# A nanobody against the glycerol operon regulatory protein

A phenylalanine sat on a helix of the glycerol operon regulatory protein, an aromatic ring among mostly charged and polar neighbours. This helix, with the nearby strands and loop, formed the site for a designed nanobody (VHH). Every structure and effect described here was predicted by computation, and none rests on a binding measurement.

Target sequence: MRSVDRAVSVLEILARLGEAGVTEIAVELGVHKSTAFRLLGVLENRGLVAQTKDRGKYHLGAGVLRLAGRRPCASTSRRRASRSAGSSPTSWVRR

Starting nanobody: QVQLQESGGGLVQPGGSLRLSCAASGSIADIFRMGWYRQPPGKQREWVATIFLGGRTEYADSVKGRFAISRDNAKNTVYLQMNDLKPEDTAVYYCNAPTPDGDSWGQGTQVTVSS

In silico complex, binder last:
Amino acid sequence: MRSVDRAVSVLEILARLGEAGVTEIAVELGVHKSTAFRLLGVLENRGLVAQTKDRGKYHLGAGVLRLAGRRPCASTSRRRASRSAGSSPTSWVRR
Amino acid sequence: QVQLQESGGGLVQPGGSLRLSCAASGSIADIFRMGWYRQPPGKQREWVATIFLGGRTEYADSVKGRFAISRDNAKNTVYLQMNDLKPEDTAVYYCNAPTPDGDSWGQGTQVTVSS
């Protein structure tokens, strides 16, 4: 299932790099630009990636946050320290 | 290679309306997004609106509620309906679509909002 694996890899590449263009993603995946372009298009249409205002680079989209928000709270949850111990209890950092 | 041609620009009074069209040389049915940008006099090109293949739309804050982007796949055309136009909307308006080698742009259409 190369297409699914490549689509997931695009998300992982963008998580690592912060942002990347079609050419950079194609190089990272070892595919032609046309293949990277189609993967990005599918992911963008679903909101999982988004293009920056300069239209040159892609980053993870709001859809990733929506998917993550459906995940049960896991061991990676972080508590935020309180400035006042008795009146502001430590709380979870959500997402 | 998709080629884009804008039309519908002109001179209009403040508060007026215009509808811009972007005709594509080929099918837009599988183009995942298309957009409008504008370049005001003496300023950098700025994003205006985007429409995605499934119909989802996004707008710059400065045009929300006044502009509407739409697409007609049968006509291979994207539209920008501009209402309640203001002098700051004066710009050359460009249509945009992605390609594997970068974005394709039209030649632009001038919109001038002046009393």

Residues were numbered sequentially along each chain, rather than by an antibody scheme. Each trial was compared with the baseline, the best design up to that point, and all substitutions were in the nanobody.

## CDR3 between helix and strand

Trial 1 made the substitution P98R in CDR3, where the proline rested against that phenylalanine, target F37. The variant was predicted to bind far worse and was discarded. No reliable pose emerged. Proline is compact and stiffens a loop, so a long, charged arginine may have spoiled both the local fit and the loop's shape.

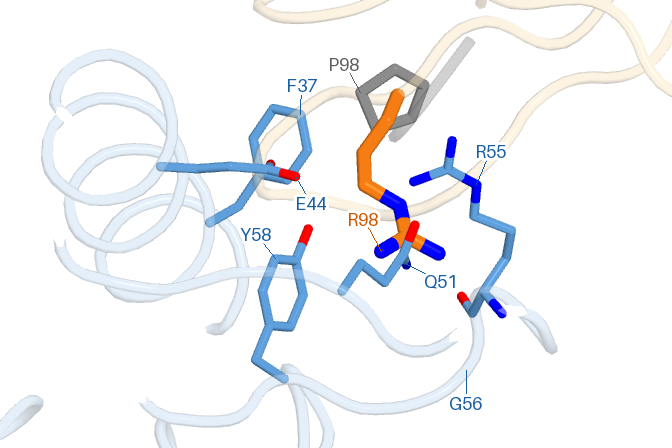
P98R, laid onto the earlier pose near target F37, E44 and Q51, with the old side chain in gray, the new one in orange and target residues in blue. Only one of the repeated predictions is pictured each time, with dashes for its possible hydrogen bonds; a bond that most other predictions lack is treated as absent in the text.

Trial 2 tested P100M, replacing a CDR3 proline that lay against target S34 and F37. Predicted binding was about the same, and the baseline stood. Methionine kept those contacts and also reached target K33. The position apparently had room for a longer nonpolar chain, though the extra reach brought no evident gain.

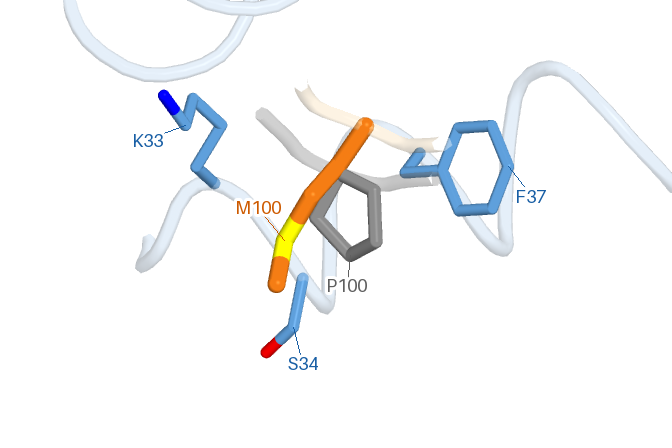
P100M beside target K33, S34 and F37.

Trial 3 introduced D103F in CDR3, where the aspartate only grazed target Q51 and R55. This variant was predicted to bind about as well as the baseline and was not kept. The phenylalanine brushed Q51, while nanobody framework residue Y37 lost its hydrogen bond and packing with target R55. Any benefit from the ring may have been offset by that loss.

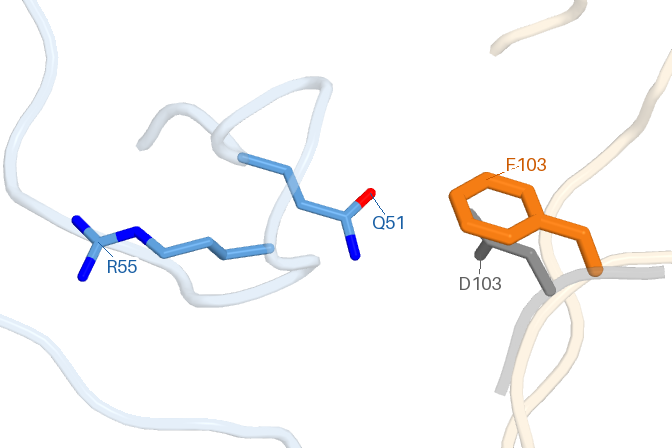
D103F near target Q51 and R55.

## CDR1 and CDR2 along the helix

Trial 4 combined F32G in CDR1 with T50S and G54R in CDR2. Nanobody F32 had packed against target G41 and V42, T50 had no consistent contact, and G54 skimmed target N45. The combination was predicted to bind worse and was dropped. It yielded no dependable pose. A helical glycine such as G41 leaves a low spot that a large side chain can cover, so removing the ring was a plausible cause, but the substitutions were not tested separately.

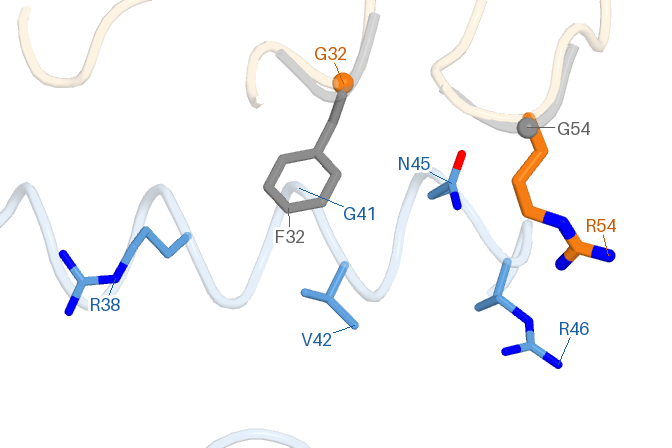
F32G and G54R near target R38, G41, V42, N45 and R46.

Trial 5 made R33K in CDR1. The arginine packed against target E44, formed a salt bridge with it and hydrogen-bonded to target Q51, while lying close to the positive charge of target R55. The lysine variant was predicted to bind better and became the baseline.

Lysine preserved the interactions with E44 and Q51 without the close approach to R55. The framework contacts also shifted: nanobody Y37 let go of R55, while nanobody W47 packed against target K53 and nanobody E58 formed a salt bridge with it. The smaller charged group probably satisfied E44 with less repulsion, and the new framework contacts may have helped.

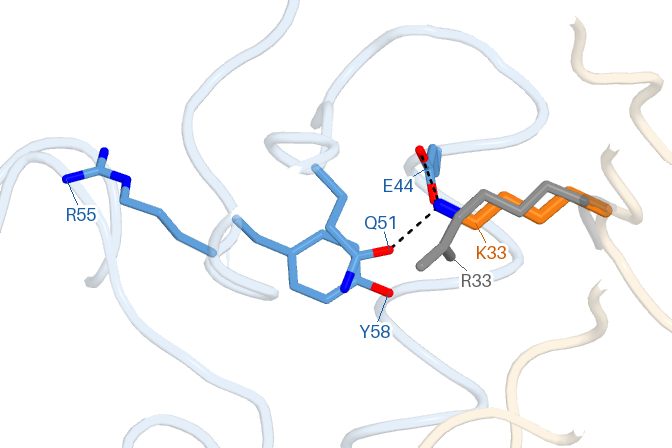
R33K among target E44, Q51, R55 and Y58.

Trial 6 tested F32W alone. In this baseline, the phenylalanine lay against target F37, G41 and E44. Binding was predicted to be worse, so F32 stayed. Tryptophan packed against F37, G41 and N45 and donated a hydrogen bond to E44. These reasonable-looking contacts did not explain the decline.

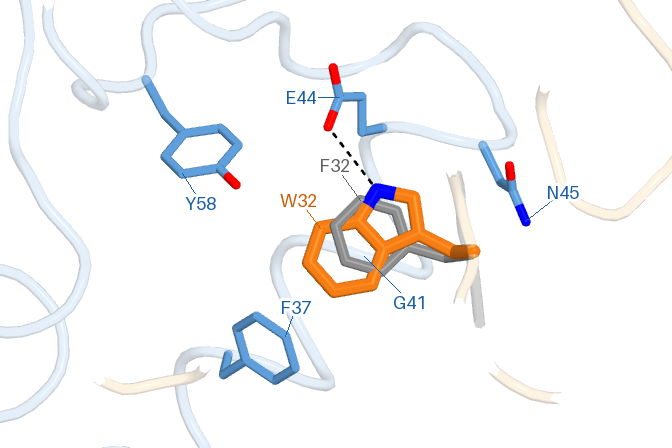
F32W beside target F37, G41, E44, N45 and Y58.

Trial 7 brought together F32Y, F52N and D101W, one in each CDR. Nanobody F32 covered target F37, G41 and E44, F52 lay against target E44 and N45, and D101 formed a salt bridge with target K33. The variant was predicted to bind far worse and was set aside. Its placement on the target was uncertain. Losing an aromatic surface and a charge pair together could have been costly, although no single substitution could be blamed.

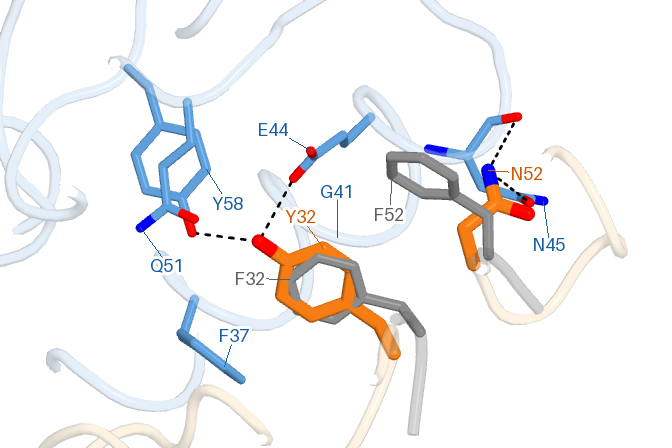
F32Y and F52N near target F37, G41, E44, N45 and Q51.

## The strand edge and the helix face

Trial 8 returned to D103F, now on the baseline carrying R33K, where the aspartate made no steady contact with the target. The variant was predicted to bind better and was adopted. The phenylalanine only grazed target Q51, but nanobody P100 gained packing against target K33, suggesting that CDR3 had settled differently. The contact between nanobody Y37 and target R55, lost in trial 3, was already absent here, which might explain why the same substitution fared differently.

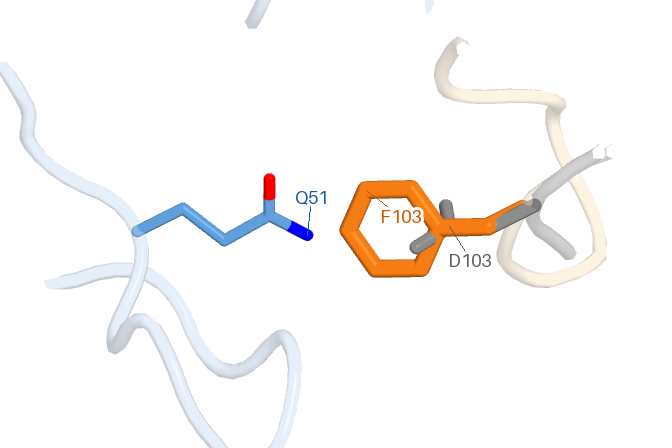
D103F beside target Q51.

Trial 9 combined F32N, R56N and P100D. Nanobody F32 packed against target F37 and G41, R56 in CDR2 hydrogen-bonded to the backbone of target E44, and P100 touched target K33, S34 and F37. Predicted binding was worse, and the baseline was unchanged.

N32 stayed against G41 and hydrogen-bonded to E44 and N45, but left F37. N56 had no lasting contact, D100 lost S34, and the backbone hydrogen bond between nanobody L53 and target N45 disappeared. Polar groups must shed water to pair at an interface, so the new hydrogen bonds probably could not repay the combined losses.

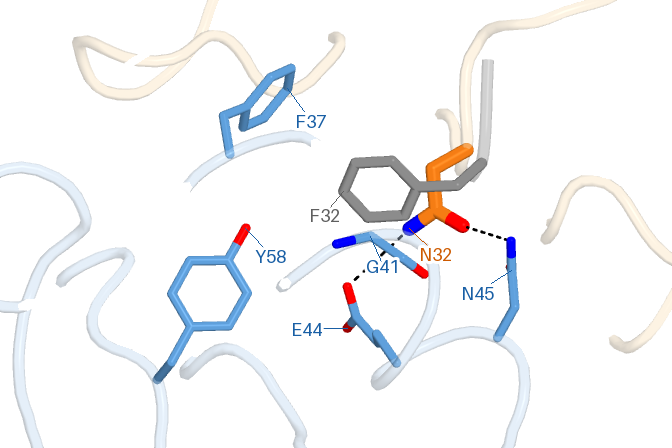
F32N near target F37, G41, E44, N45 and Y58.

Trial 10 joined F32W, T50Q and P100M. Beforehand, nanobody F32 rested on target F37 and G41, T50 brushed target K53, and P100 lay against target K33, S34 and F37. The combination was predicted to bind better, and all its substitutions were carried forward.

W32 spread across target F37, G41, E44, N45 and Y58 and hydrogen-bonded to E44. Q50 lightly touched E44 and K53, and M100 kept the proline's partners. Elsewhere, nanobody R56 gained a hydrogen bond to the backbone of target N45, the backbone of nanobody G102 bonded to target Q51, and nanobody F103 packed against target G56. The interface appeared to have fitted more closely as a whole. On earlier baselines F32W alone had been unfavorable and P100M neutral, so the gain could not be assigned to any one substitution.

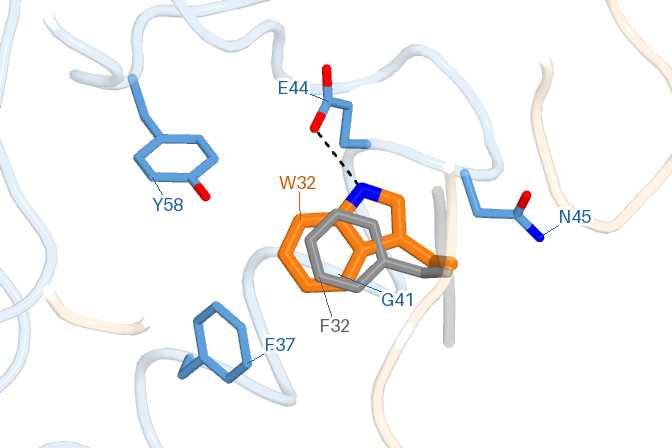
F32W among target F37, G41, E44, N45 and Y58.

Trial 11 restored the original aspartate with F103D, removing a ring that by then packed against target Q51 and G56. The reversion was predicted to bind far worse, and F103 was retained. Aspartate barely reached Q51 and R55, and the backbone hydrogen bond from nanobody G102 to Q51 was lost. In this setting the ring seemed both to cover the strand surface and to hold the neighbouring backbone in place.

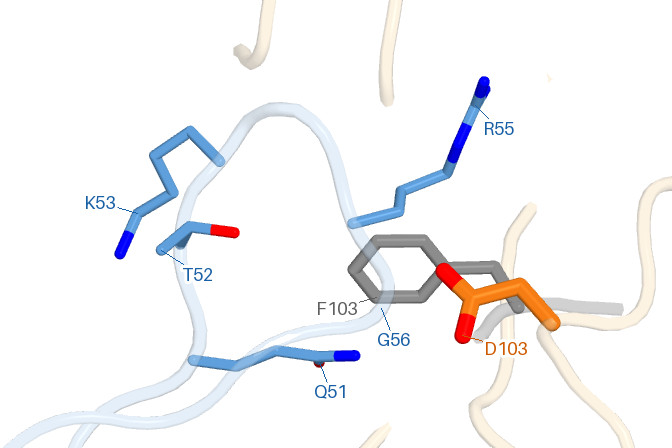
F103D near target Q51, T52, K53, R55 and G56.

## The flanks of the interface

Trial 12 made D30E in CDR1, lengthening an acidic side chain that lay against target R38. Predicted binding was essentially unchanged, and D30 remained. Glutamate found no steady partner, which suggested that the contact with R38 contributed little in this baseline.

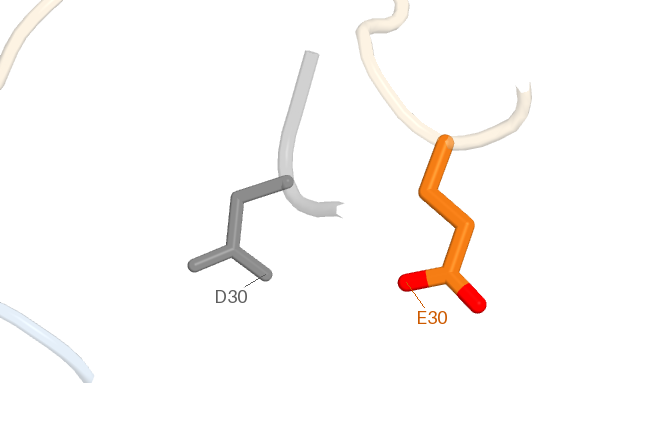
D30E, with the earlier nanobody laid onto the new pose and no target residue close enough to be drawn.

Trial 13 tested F103V, again replacing the ring that lay on target Q51 and G56. The variant was predicted to bind far worse and was rejected. Valine made only glancing contact with those residues. Taken with trial 11, this implied that being nonpolar was not enough, and that the position needed the reach or flat face of phenylalanine.

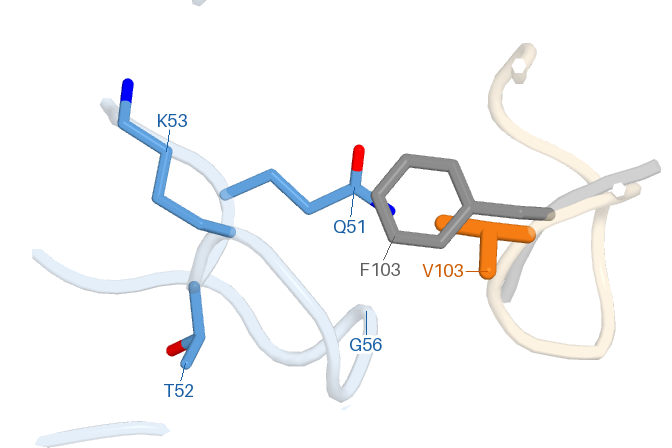
F103V near target Q51, T52, K53 and G56.

Trial 14 combined D30E with T99W and G102T in CDR3. Nanobody D30 touched target R38, T99 skimmed target V22 and F37, and G102 hydrogen-bonded through its backbone to target Q51. The variant was predicted to bind about equally well, so the baseline was kept.

E30 again lacked a partner, W99 packed against F37, and T102 retained the backbone bond. Nanobody D101 gave up its salt bridge with target K33, instead packing against target V22 and hydrogen-bonding to the backbone of V22 and T23. Nanobody M100 lost target S34. The loop seemed to have traded one set of contacts for another of similar value.

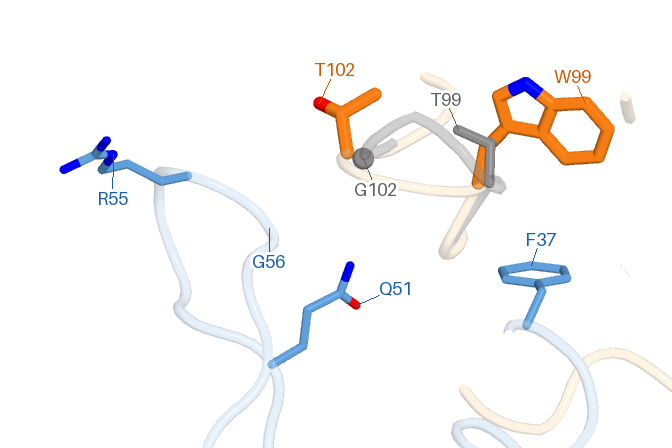
G102T and T99W near target F37, Q51, R55 and G56.

Trial 15 paired L53F in CDR2 with T99D. Nanobody L53 made a backbone hydrogen bond with target N45, and T99 lightly touched target V22 and F37. The pair was predicted to bind better and entered the baseline.

Neither new residue made much contact: F53 only grazed N45, and D99 remained at the fringe of V22 and F37. Nanobody D30, however, gained packing against F37 and a salt bridge with target R38. The benefit may therefore have been indirect, through a small repositioning, and the share of each substitution remained unknown.

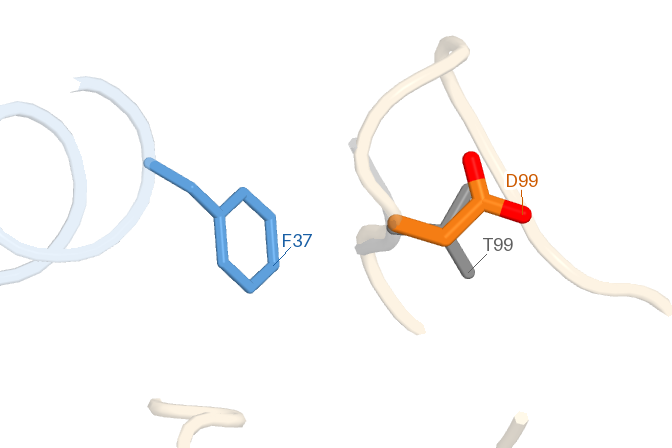
T99D beside target F37.

Trial 16 combined D30W and F52A. Nanobody D30 packed against target F37 and R38 and was salt-bridged to R38, while F52 lay on target E44 and N45. The variant was predicted to bind worse and was not adopted. W30 lay farther along the helix, against target G41, V42 and N45. A52 had no stable contact, and nanobody R56 lost its hydrogen bond to the backbone of N45. The tryptophan's packing apparently did not make up for losing both the charge pair and the CDR2 ring.

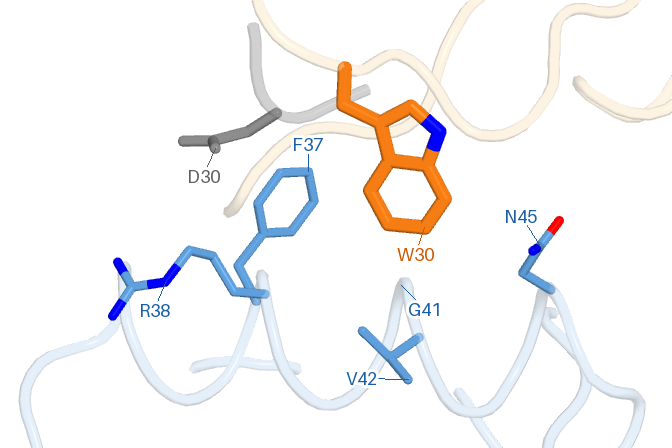
D30W near target F37, R38, G41, V42 and N45.

## The complete interface

The best design overall came from trial 15 and carried F32W, R33K, T50Q, L53F, T99D, P100M and D103F. It was predicted to bind far better than the starting nanobody, and its interface was modelled with confidence.

Final nanobody: QVQLQESGGGLVQPGGSLRLSCAASGSIADIWKMGWYRQPPGKQREWVAQIFFGGRTEYADSVKGRFAISRDNAKNTVYLQMNDLKPEDTAVYYCNAPDMDGFSWGQGTQVTVSS

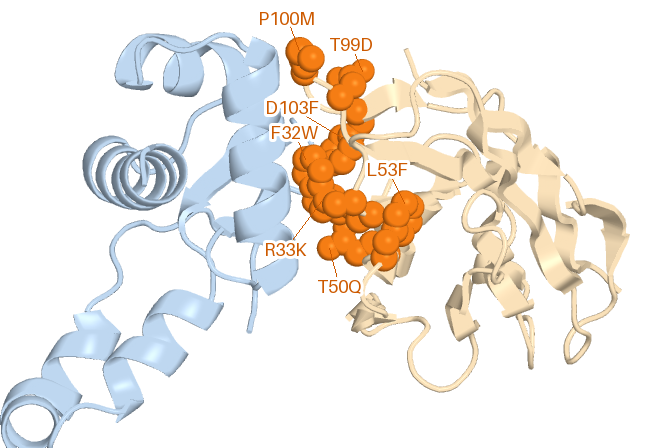
The final complex, with the target in pale blue, the nanobody in pale orange and the side chains that differ from the start as orange spheres.

On the target helix, the predictions favored nonpolar cover for F37 and G41, supplied by nanobody P98, M100 and an aromatic residue at position 32. Tryptophan there also hydrogen-bonded to target E44, but was favored only in combination with other changes. Nanobody F52 covered target E44 and N45, and R56 bonded to their backbone.

Charge was best matched locally. Lysine at nanobody position 33 was preferred to arginine for pairing with target E44 and Q51, probably because it stayed clear of target R55. Nanobody D30 and D101 paired with target R38 and K33, although neither salt bridge was shown to be essential.

At the strands, the predictions favored phenylalanine at nanobody position 103, lying on target Q51 and G56 beside the backbone hydrogen bond from G102. Nanobody framework residues Y37 and W47 enclosed target K53. The predictions argued against arginine at position 98, against aspartate or valine at position 103 once the ring was seated, and against combinations that replaced the aromatic residue at position 32 or 52 with a small or polar one.